# Editing a nanobody against a ParB/Sulfiredoxin domain-containing protein

The target was a ParB/Sulfiredoxin domain-containing protein from Bacillota, possibly a single domain of it. The site combined a long loop with nearby helix, strand and loop residues.

Target sequence: MAKKWKTTEKVIKKFQEKYKDKAATTLGAVLKDVDPQKIIAINESYDYPSILNDYKMGILKESVEKNGWTNERPDGIYLIELPNGDLLVGGMGNHRAVLAKELGIPSIKASVGLVKFL

Starting nanobody (VHH): EVQLVESGGGLVQPGGSLTLSCAASGFTISDASMAWYRQAPGKKRELVAGITRSGRTAEMDSVKGRFTISRDNAKNSVYLQMNSLRAEDTAVYYCAATRSRTMFFEGLFDYWGQGTLVTVSS

Folding the sequences together gives this model.
């Protein structure tokens, strides 16, 4: 399994270039169970692997060690779903997405916005 | 400091018209794609219309032919002309800005206004 992370904004730029004559939007978010291995990108404000060692990640790792994965505040993880099924963190939930994938959590709850062409 | 300030909302009869305005400050809208979203009570926020940096527009099917988005880069403003209003158009309308050229993905909008209420009622 690849644990590399792309940048959400770069993936969207490539998607935009591929479909440059079309506009697209995300549908209203739906809370659902997702496989963290399908989450391929985090926002440009974070860098992998350095995100694994920042202050927020330290707090999250400690909580998961004590309590396990709890799906607390799942609407605080927002994912953009591309037509091919790839999921991108869309502004919220970067640390939880990275940690869930790193730890091999089989399923997490998140808010998902499906991409629709206009 | 970036601000988007919507105006022009109000109470209107079915079949009526309103023009919403969105004045931007703290950035230049010519660098951004702009959009109007709306949220009716108990519903998810949804895209209404978007306009790219180059002026290309896209409207959702529910408003196509009735609503027109436009931009005036010299006034740093975006407008939504709403004609043939219906009760189902009742919502709070939000102006939003993204650096994306053609992708109006809600999670990638950098700036949002506070909203202006449009009520369509007989």
């Amino acid at each position: 399994m690849a644990k590399k992370w792309k940048t959400t904004e770069k993936v969207i730029k490539k998607f935009q270039e591929k479909y440059k004559d079309k506009a697209a939007t995300t549908l209203g978010a739906v809370l659902k169970d997702v496989d963290p291995q399908k989450i391929i990108a985090i926002n440009e404000s974070y860098d992998y692997p350095s995100i694994l060692n920042d202050y927020k990640m330290g707090i999250l790792k400690e909580s998961v060690e004590k309590n396990g994965w709890t799906n607390e505040r799942p609407d605080g993880i927002y994912l953009i779903e591309l037509p091919n099924g790839d999921l991108l963190v869309g502004g919220m939930g970067n640390h939880r997405a990275v940690l869930a994938k790193e730890l091999g959590i089989p399923s997490i709850k998140a808010s998902v916005g499906l991409v629709k062409f206009l | 400091e970036v601000q988007l300030v919507e105006s022009g909302g109000g109470l209107v009869q079915p079949g009526g018209s309103l023009t919403l305005s969105c004045a931007a400050s703290g950035f230049t809208i010519s660098d951004a794609s702009m959009a109007w979203y709306r949220q009716a009570p108990g519903k998810k926020r949804e895209l209404v219309a978007g306009i790219t940096r180059s002026g290309r527009t896209a409207e959702m099917d529910s408003v196509k032919g009735r609503f027109t988005i436009s931009r005036d880069n010299a006034k740093n403003s975006v407008y939504l002309q709403m004609n043939s209003l219906r009760a189902e158009d009742t919502a709070v309308y939000y102006c939003a800005a993204t650096r994306s050229r053609t992708m109006f993905f809600e999670g990638l909008f950098d700036y949002w206004g506070q909203g202006t209420l449009v009520t369509v009622s007989s």

All structures and outcomes here were computed, not measured. Numbering is sequential along each chain and follows no antibody scheme. Every edit was on the binder, and each step was built on and compared with the reference, meaning the best design so far.

## Step 1: R101H/M103I

With R101H/M103I in place, predicted binding fell sharply. In CDR3, R101 had rested against target Q16 and hydrogen-bonded to it through the backbone, while M103 contacted target F15, Q16 and A24. The variant could not be placed reliably, so neither edit could be singled out.

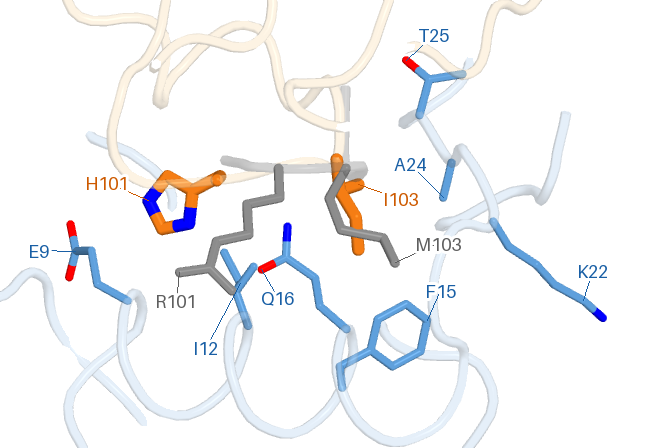
R101H/M103I near target F15, Q16 and A24, with old side chains gray, new ones orange and target residues blue. In every panel, a dashed line is a polar contact in that particular model; a bond that most other predictions lack is treated as absent in the text.

## Step 2: F104N

For F104N, the prediction was much weaker binding than the reference. F104 had hydrogen-bonded through its backbone to target A24 and T25. Asparagine has the same backbone atoms, yet no dependable pose emerged, suggesting that a large nonpolar side chain helped hold this stretch in position.

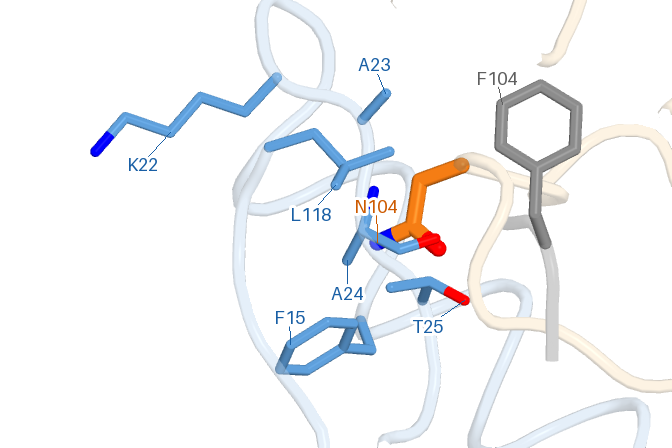
F104N laid onto the earlier pose, beside target A23, A24, T25 and L118.

## Step 3: F105V

F105V was a probable impairment, predicted to be large. The ring had nestled among target I12, F15, A24, T25, T26, I80 and V115. Valine was likely too small for this mostly hydrophobic pocket, although its placement was uncertain.

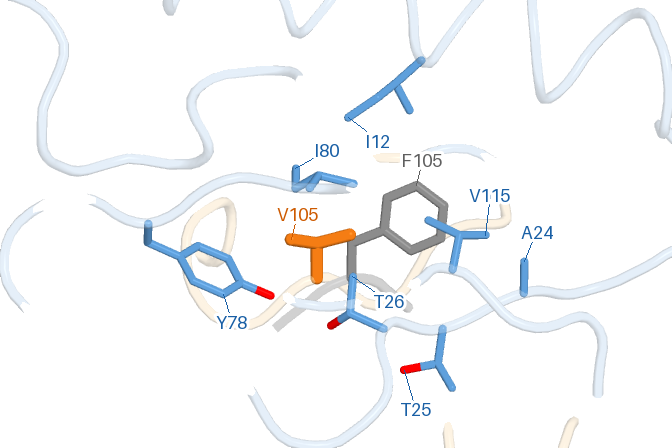
F105V among target I12, T26, I80 and V115.

## Step 4: L108N

With L108N in place, modelled binding dropped steeply. L108, further along CDR3, had leaned on I12 in the target helix. The variant had no trustworthy pose, but a polar amide is plausibly a poor partner for that hydrocarbon side chain.

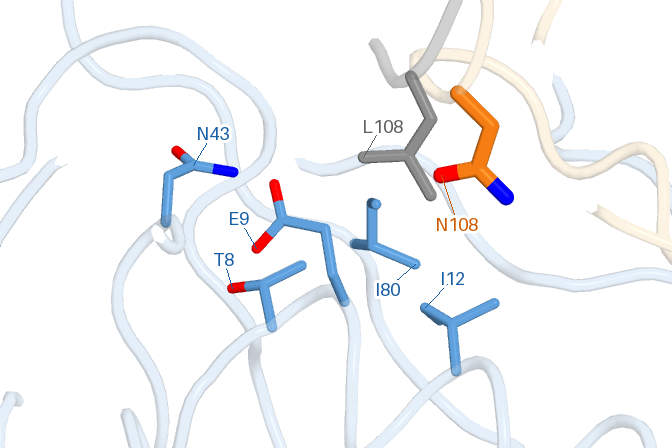
L108N laid onto the earlier pose, near target T8, I12 and I80.

## Step 5: F105L/G107L

The computed call for F105L/G107L was weaker binding, so the start remained the reference. The pair removed the pocket's aromatic ring and added bulk where G107 had grazed target G90. Either could have hurt, and the new contacts were unresolved.

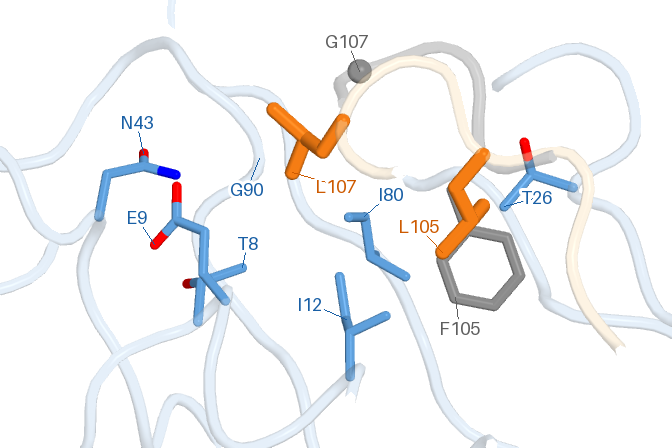
F105L/G107L near target I12, T26, I80 and G90.

## Step 6: S100H/T102S

S100H/T102S was a probable improvement in the prediction and became the reference. H100 traded serine's hydrogen bond to target Q16 for packing against target E9 and I12. S102 kept the backbone bonds to target Q16 and A24, adding a bond to the K22 backbone and contact with A23. The gain could have come from either the helix side or the loop side.

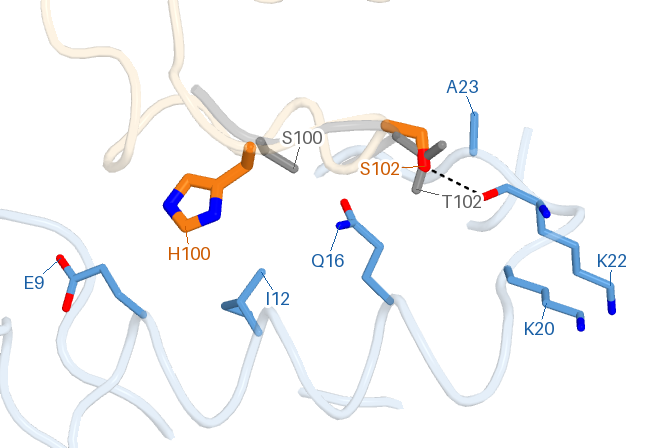
S100H/T102S with target E9, I12, Q16, K22 and A23.

## Step 7: E59V/F104M

With E59V/F104M in place, predicted binding stayed level, and the pair was not kept. In CDR2, E59 had lacked a steady contact, and valine only brushed target L27. M104 preserved the backbone bonds to target A24 and T25 and lay against T25, so methionine seemed an adequate nonpolar substitute here.

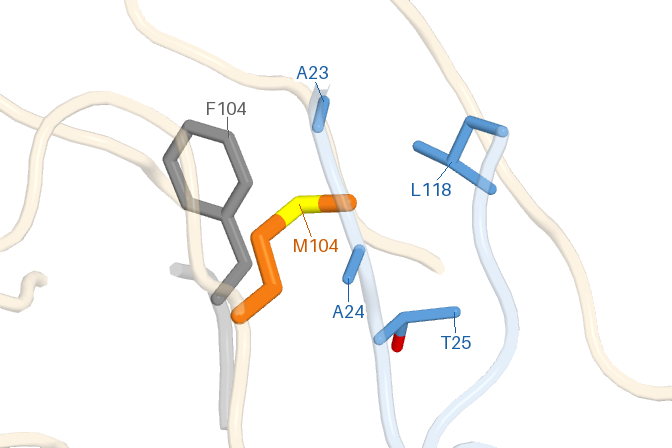
F104M beside target A23, A24, T25 and L118.

## Step 8: S102T/M103Q

For S102T/M103Q, expected binding was about unchanged, and the reference stood. T102 bonded to the target backbone at K20 instead of K22. Q103 gave up methionine's packing with target I12 and F15 but hydrogen-bonded to Q16 and the backbones of Y19 and K22. Polar gains may have offset hydrophobic losses.

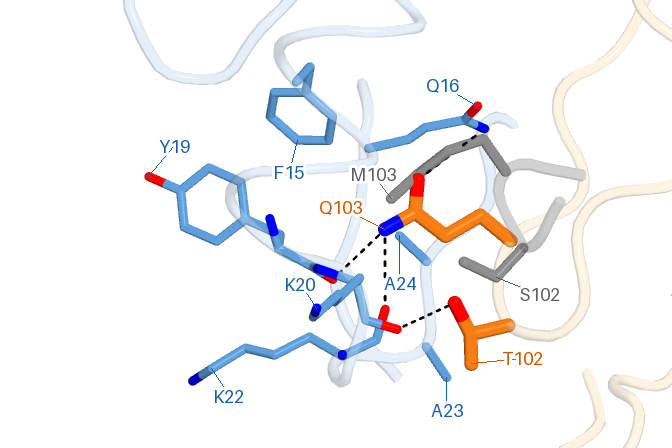
S102T/M103Q with target F15, Q16, Y19, K20 and K22.

## Step 9: R99G/F104H

R99G/F104H came out as a probable large impairment, with no credible modelled pose. R99 had made no lasting target contact, though glycine might have loosened CDR3. Histidine, like asparagine earlier, made position 104 more polar. The two effects could not be separated.

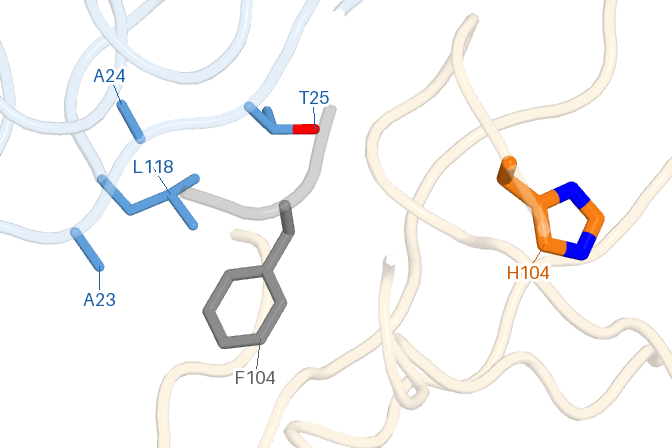
F104H laid onto the earlier pose, near target A24, T25 and L118.

## Step 10: F105Y/G107Q

With F105Y/G107Q in place, computed binding fell far below the reference. Tyrosine added a hydroxyl to the ring that had sat by target I12, I80 and V115, and glutamine added bulk where G107 had skimmed target G90 and G91. Crowding at either spot was plausible, but the pose was too uncertain to tell.

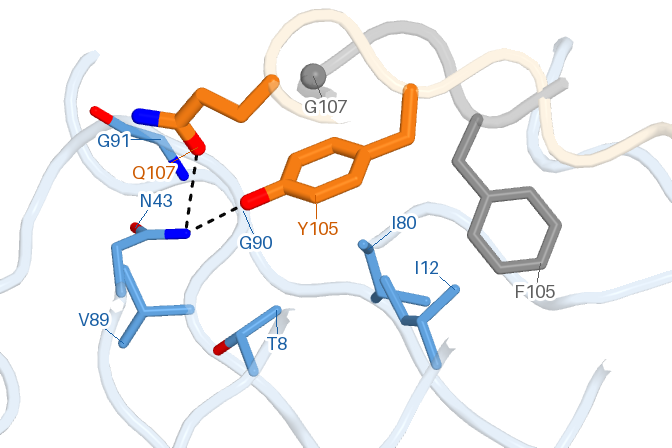
F105Y/G107Q near target I12, I80, G90 and G91.

## Step 11: R101P/S102N

The call for R101P/S102N was improved predicted binding, and both edits went forward. Proline, which has no backbone NH, lost arginine's contacts with target Q16. N102 kept the backbone pairing with target A24 and bonded to the K20 backbone, dropping serine's other contacts. Elsewhere, binder K44 met target D75 and binder F105 met target F15. The local contacts alone did not explain the gain.

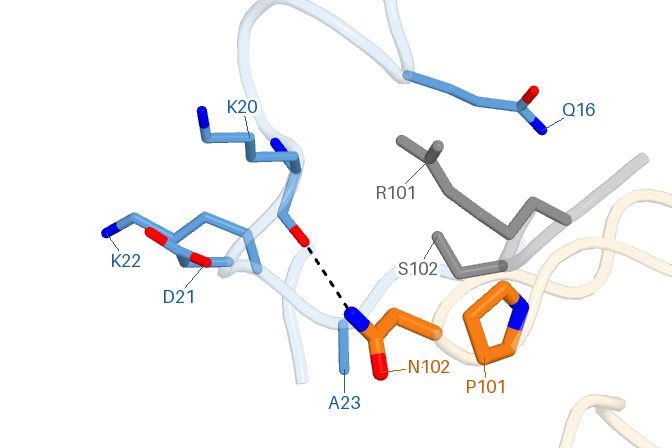
R101P/S102N with target Q16, K20, K22 and A23.

## Step 12: N102L/L108I

N102L/L108I was a probable impairment, and a large one as modelled. L102 lay along target D21, K22 and A23, but its side chain could not hydrogen-bond to the K20 backbone. I108 held on to target I80 and lost I12. Either loss may have mattered.

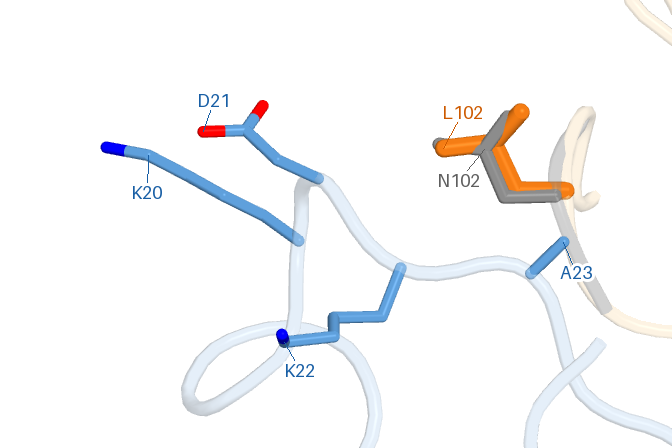
N102L beside target K20, D21, K22 and A23.

## Step 13: P101R

With P101R in place, predicted binding rose, giving a new reference. The restored arginine only grazed target E9, I12 and Q16, so the benefit was probably indirect, perhaps from freeing the backbone. Binder N102 gained a backbone bond to target Q16 while losing its bond to K20. In CDR2, T52 reached target A23 and R53 formed a salt bridge with target D21.

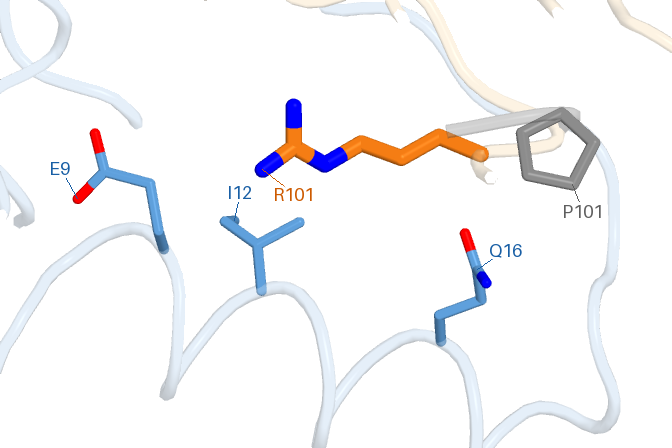
P101R near target E9, I12 and Q16, with the old binder laid onto the new pose.

## Step 14: F105I

For F105I, computed binding was about unchanged, and phenylalanine stayed. Isoleucine retained target I12, T26 and I80 while losing A24, T25 and V115. An aromatic ring was apparently dispensable here. The contrast with valine could reflect isoleucine's extra carbon or the stronger predicted interface around it.

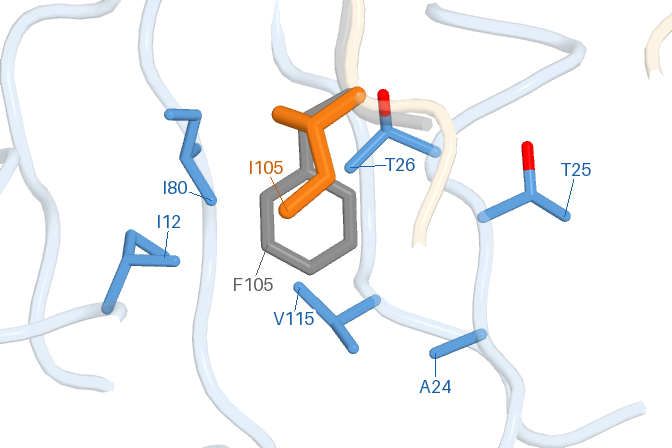
F105I among target I12, T26, I80 and V115.

## Step 15: R56M

R56M was a probable impairment, with a large predicted drop. In CDR2, R56 had rested on target A23 and L118, and methionine kept only A23. The pose shifted, separating binder T52 from target A23 and breaking the salt bridge from binder R53 to target D21. A new one between binder R99 and target E44 evidently did not compensate.

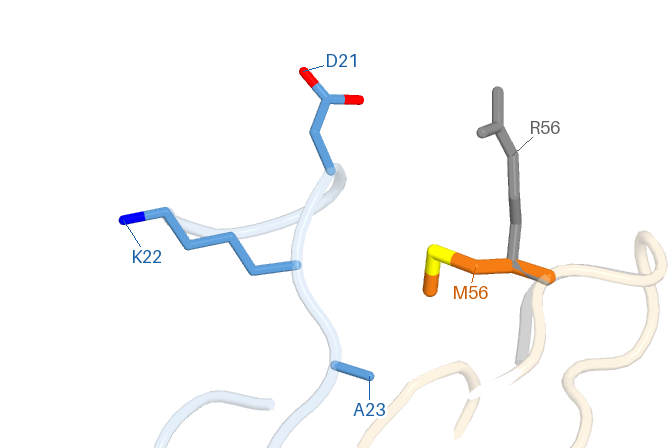
R56M near target D21, K22 and A23, with the old binder laid onto the new pose.

## Step 16: S54I/G107S

With S54I/G107S in place, expected binding fell. In CDR2, I54 lost serine's faint contact with target A23. S107 touched target Y78 and bonded to the G90 backbone, but the binder moved, and its T52 and R53 again lost their partners. That may have outweighed the local gain.

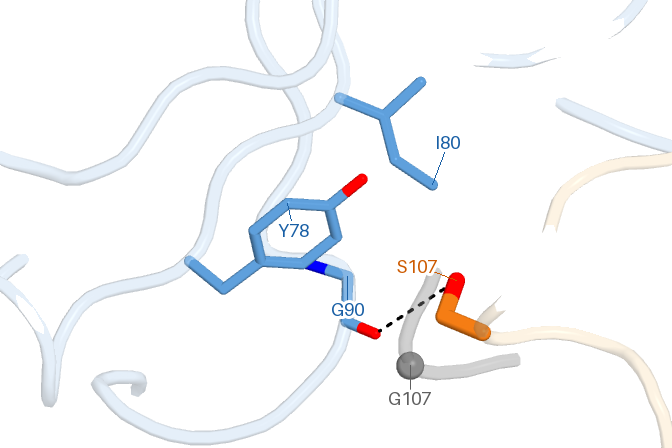
G107S with target Y78, I80 and G90.

## Step 17: R56L/F104Y

The modelled call for R56L/F104Y was weaker binding than the reference. L56 still contacted target A23 and L118. In this reference, F104 also reached target L27 and L118 and paired with the T26 backbone, and tyrosine lost those contacts. That pointed toward position 104 without isolating it.

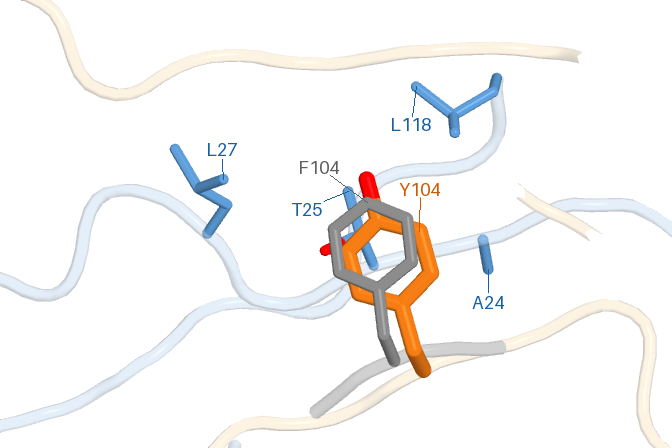
F104Y beside target A24, T25, L27 and L118.

## Step 18: E59I/F104M

E59I/F104M was predicted to be a probable impairment. Position 59 only skimmed target L27, before and after. M104 kept the backbone bonds but lost target L27 and L118, and the salt bridge from binder R53 to target D21 disappeared. Compared with step 7, phenylalanine had more packing to lose, which may explain the different outcome.

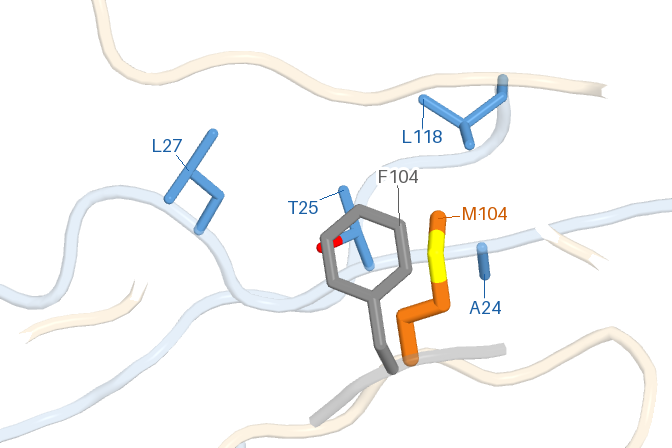
F104M beside target A24, T25, L27 and L118.

## The resulting design: S100H/T102N

The best design came from step 13, with far better predicted binding than the start. Its net edits were S100H/T102N. It differed from the step 6 design only at position 102, which supported asparagine over serine there.

Final sequence: EVQLVESGGGLVQPGGSLTLSCAASGFTISDASMAWYRQAPGKKRELVAGITRSGRTAEMDSVKGRFTISRDNAKNSVYLQMNSLRAEDTAVYYCAATRHRNMFFEGLFDYWGQGTLVTVSS

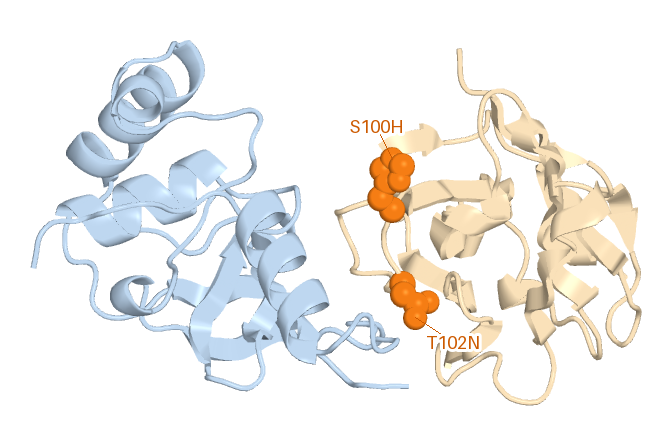
The final complex, with the target pale blue, the binder pale orange and side chains that differ from the start as orange spheres.

## What this target wants from a binder

The predictions favored a CDR3 whose backbone paired with target A24 and T26 through binder positions 102 and 104. At 102 they preferred asparagine, whose amide could bond to the target loop's backbone. Histidine at 100 accompanied a gain but was never tested alone, and arginine beat proline at 101.

Around that backbone they favored hydrophobic packing: binder M103 on target F15, F104 across target T25, L27 and L118, phenylalanine or isoleucine at 105 between target I12 and I80, and L108 on target I80. Glutamine at 103 was tolerated in one pair. In CDR2 they favored keeping R56 against target A23 and L118, with R53 within salt-bridge reach of target D21.

The clearest things to avoid were asparagine at 104 or 108, valine at 105 and methionine at 56, each predicted to be very costly alone. Glycine looked safest at 107, although its replacements always came with another edit.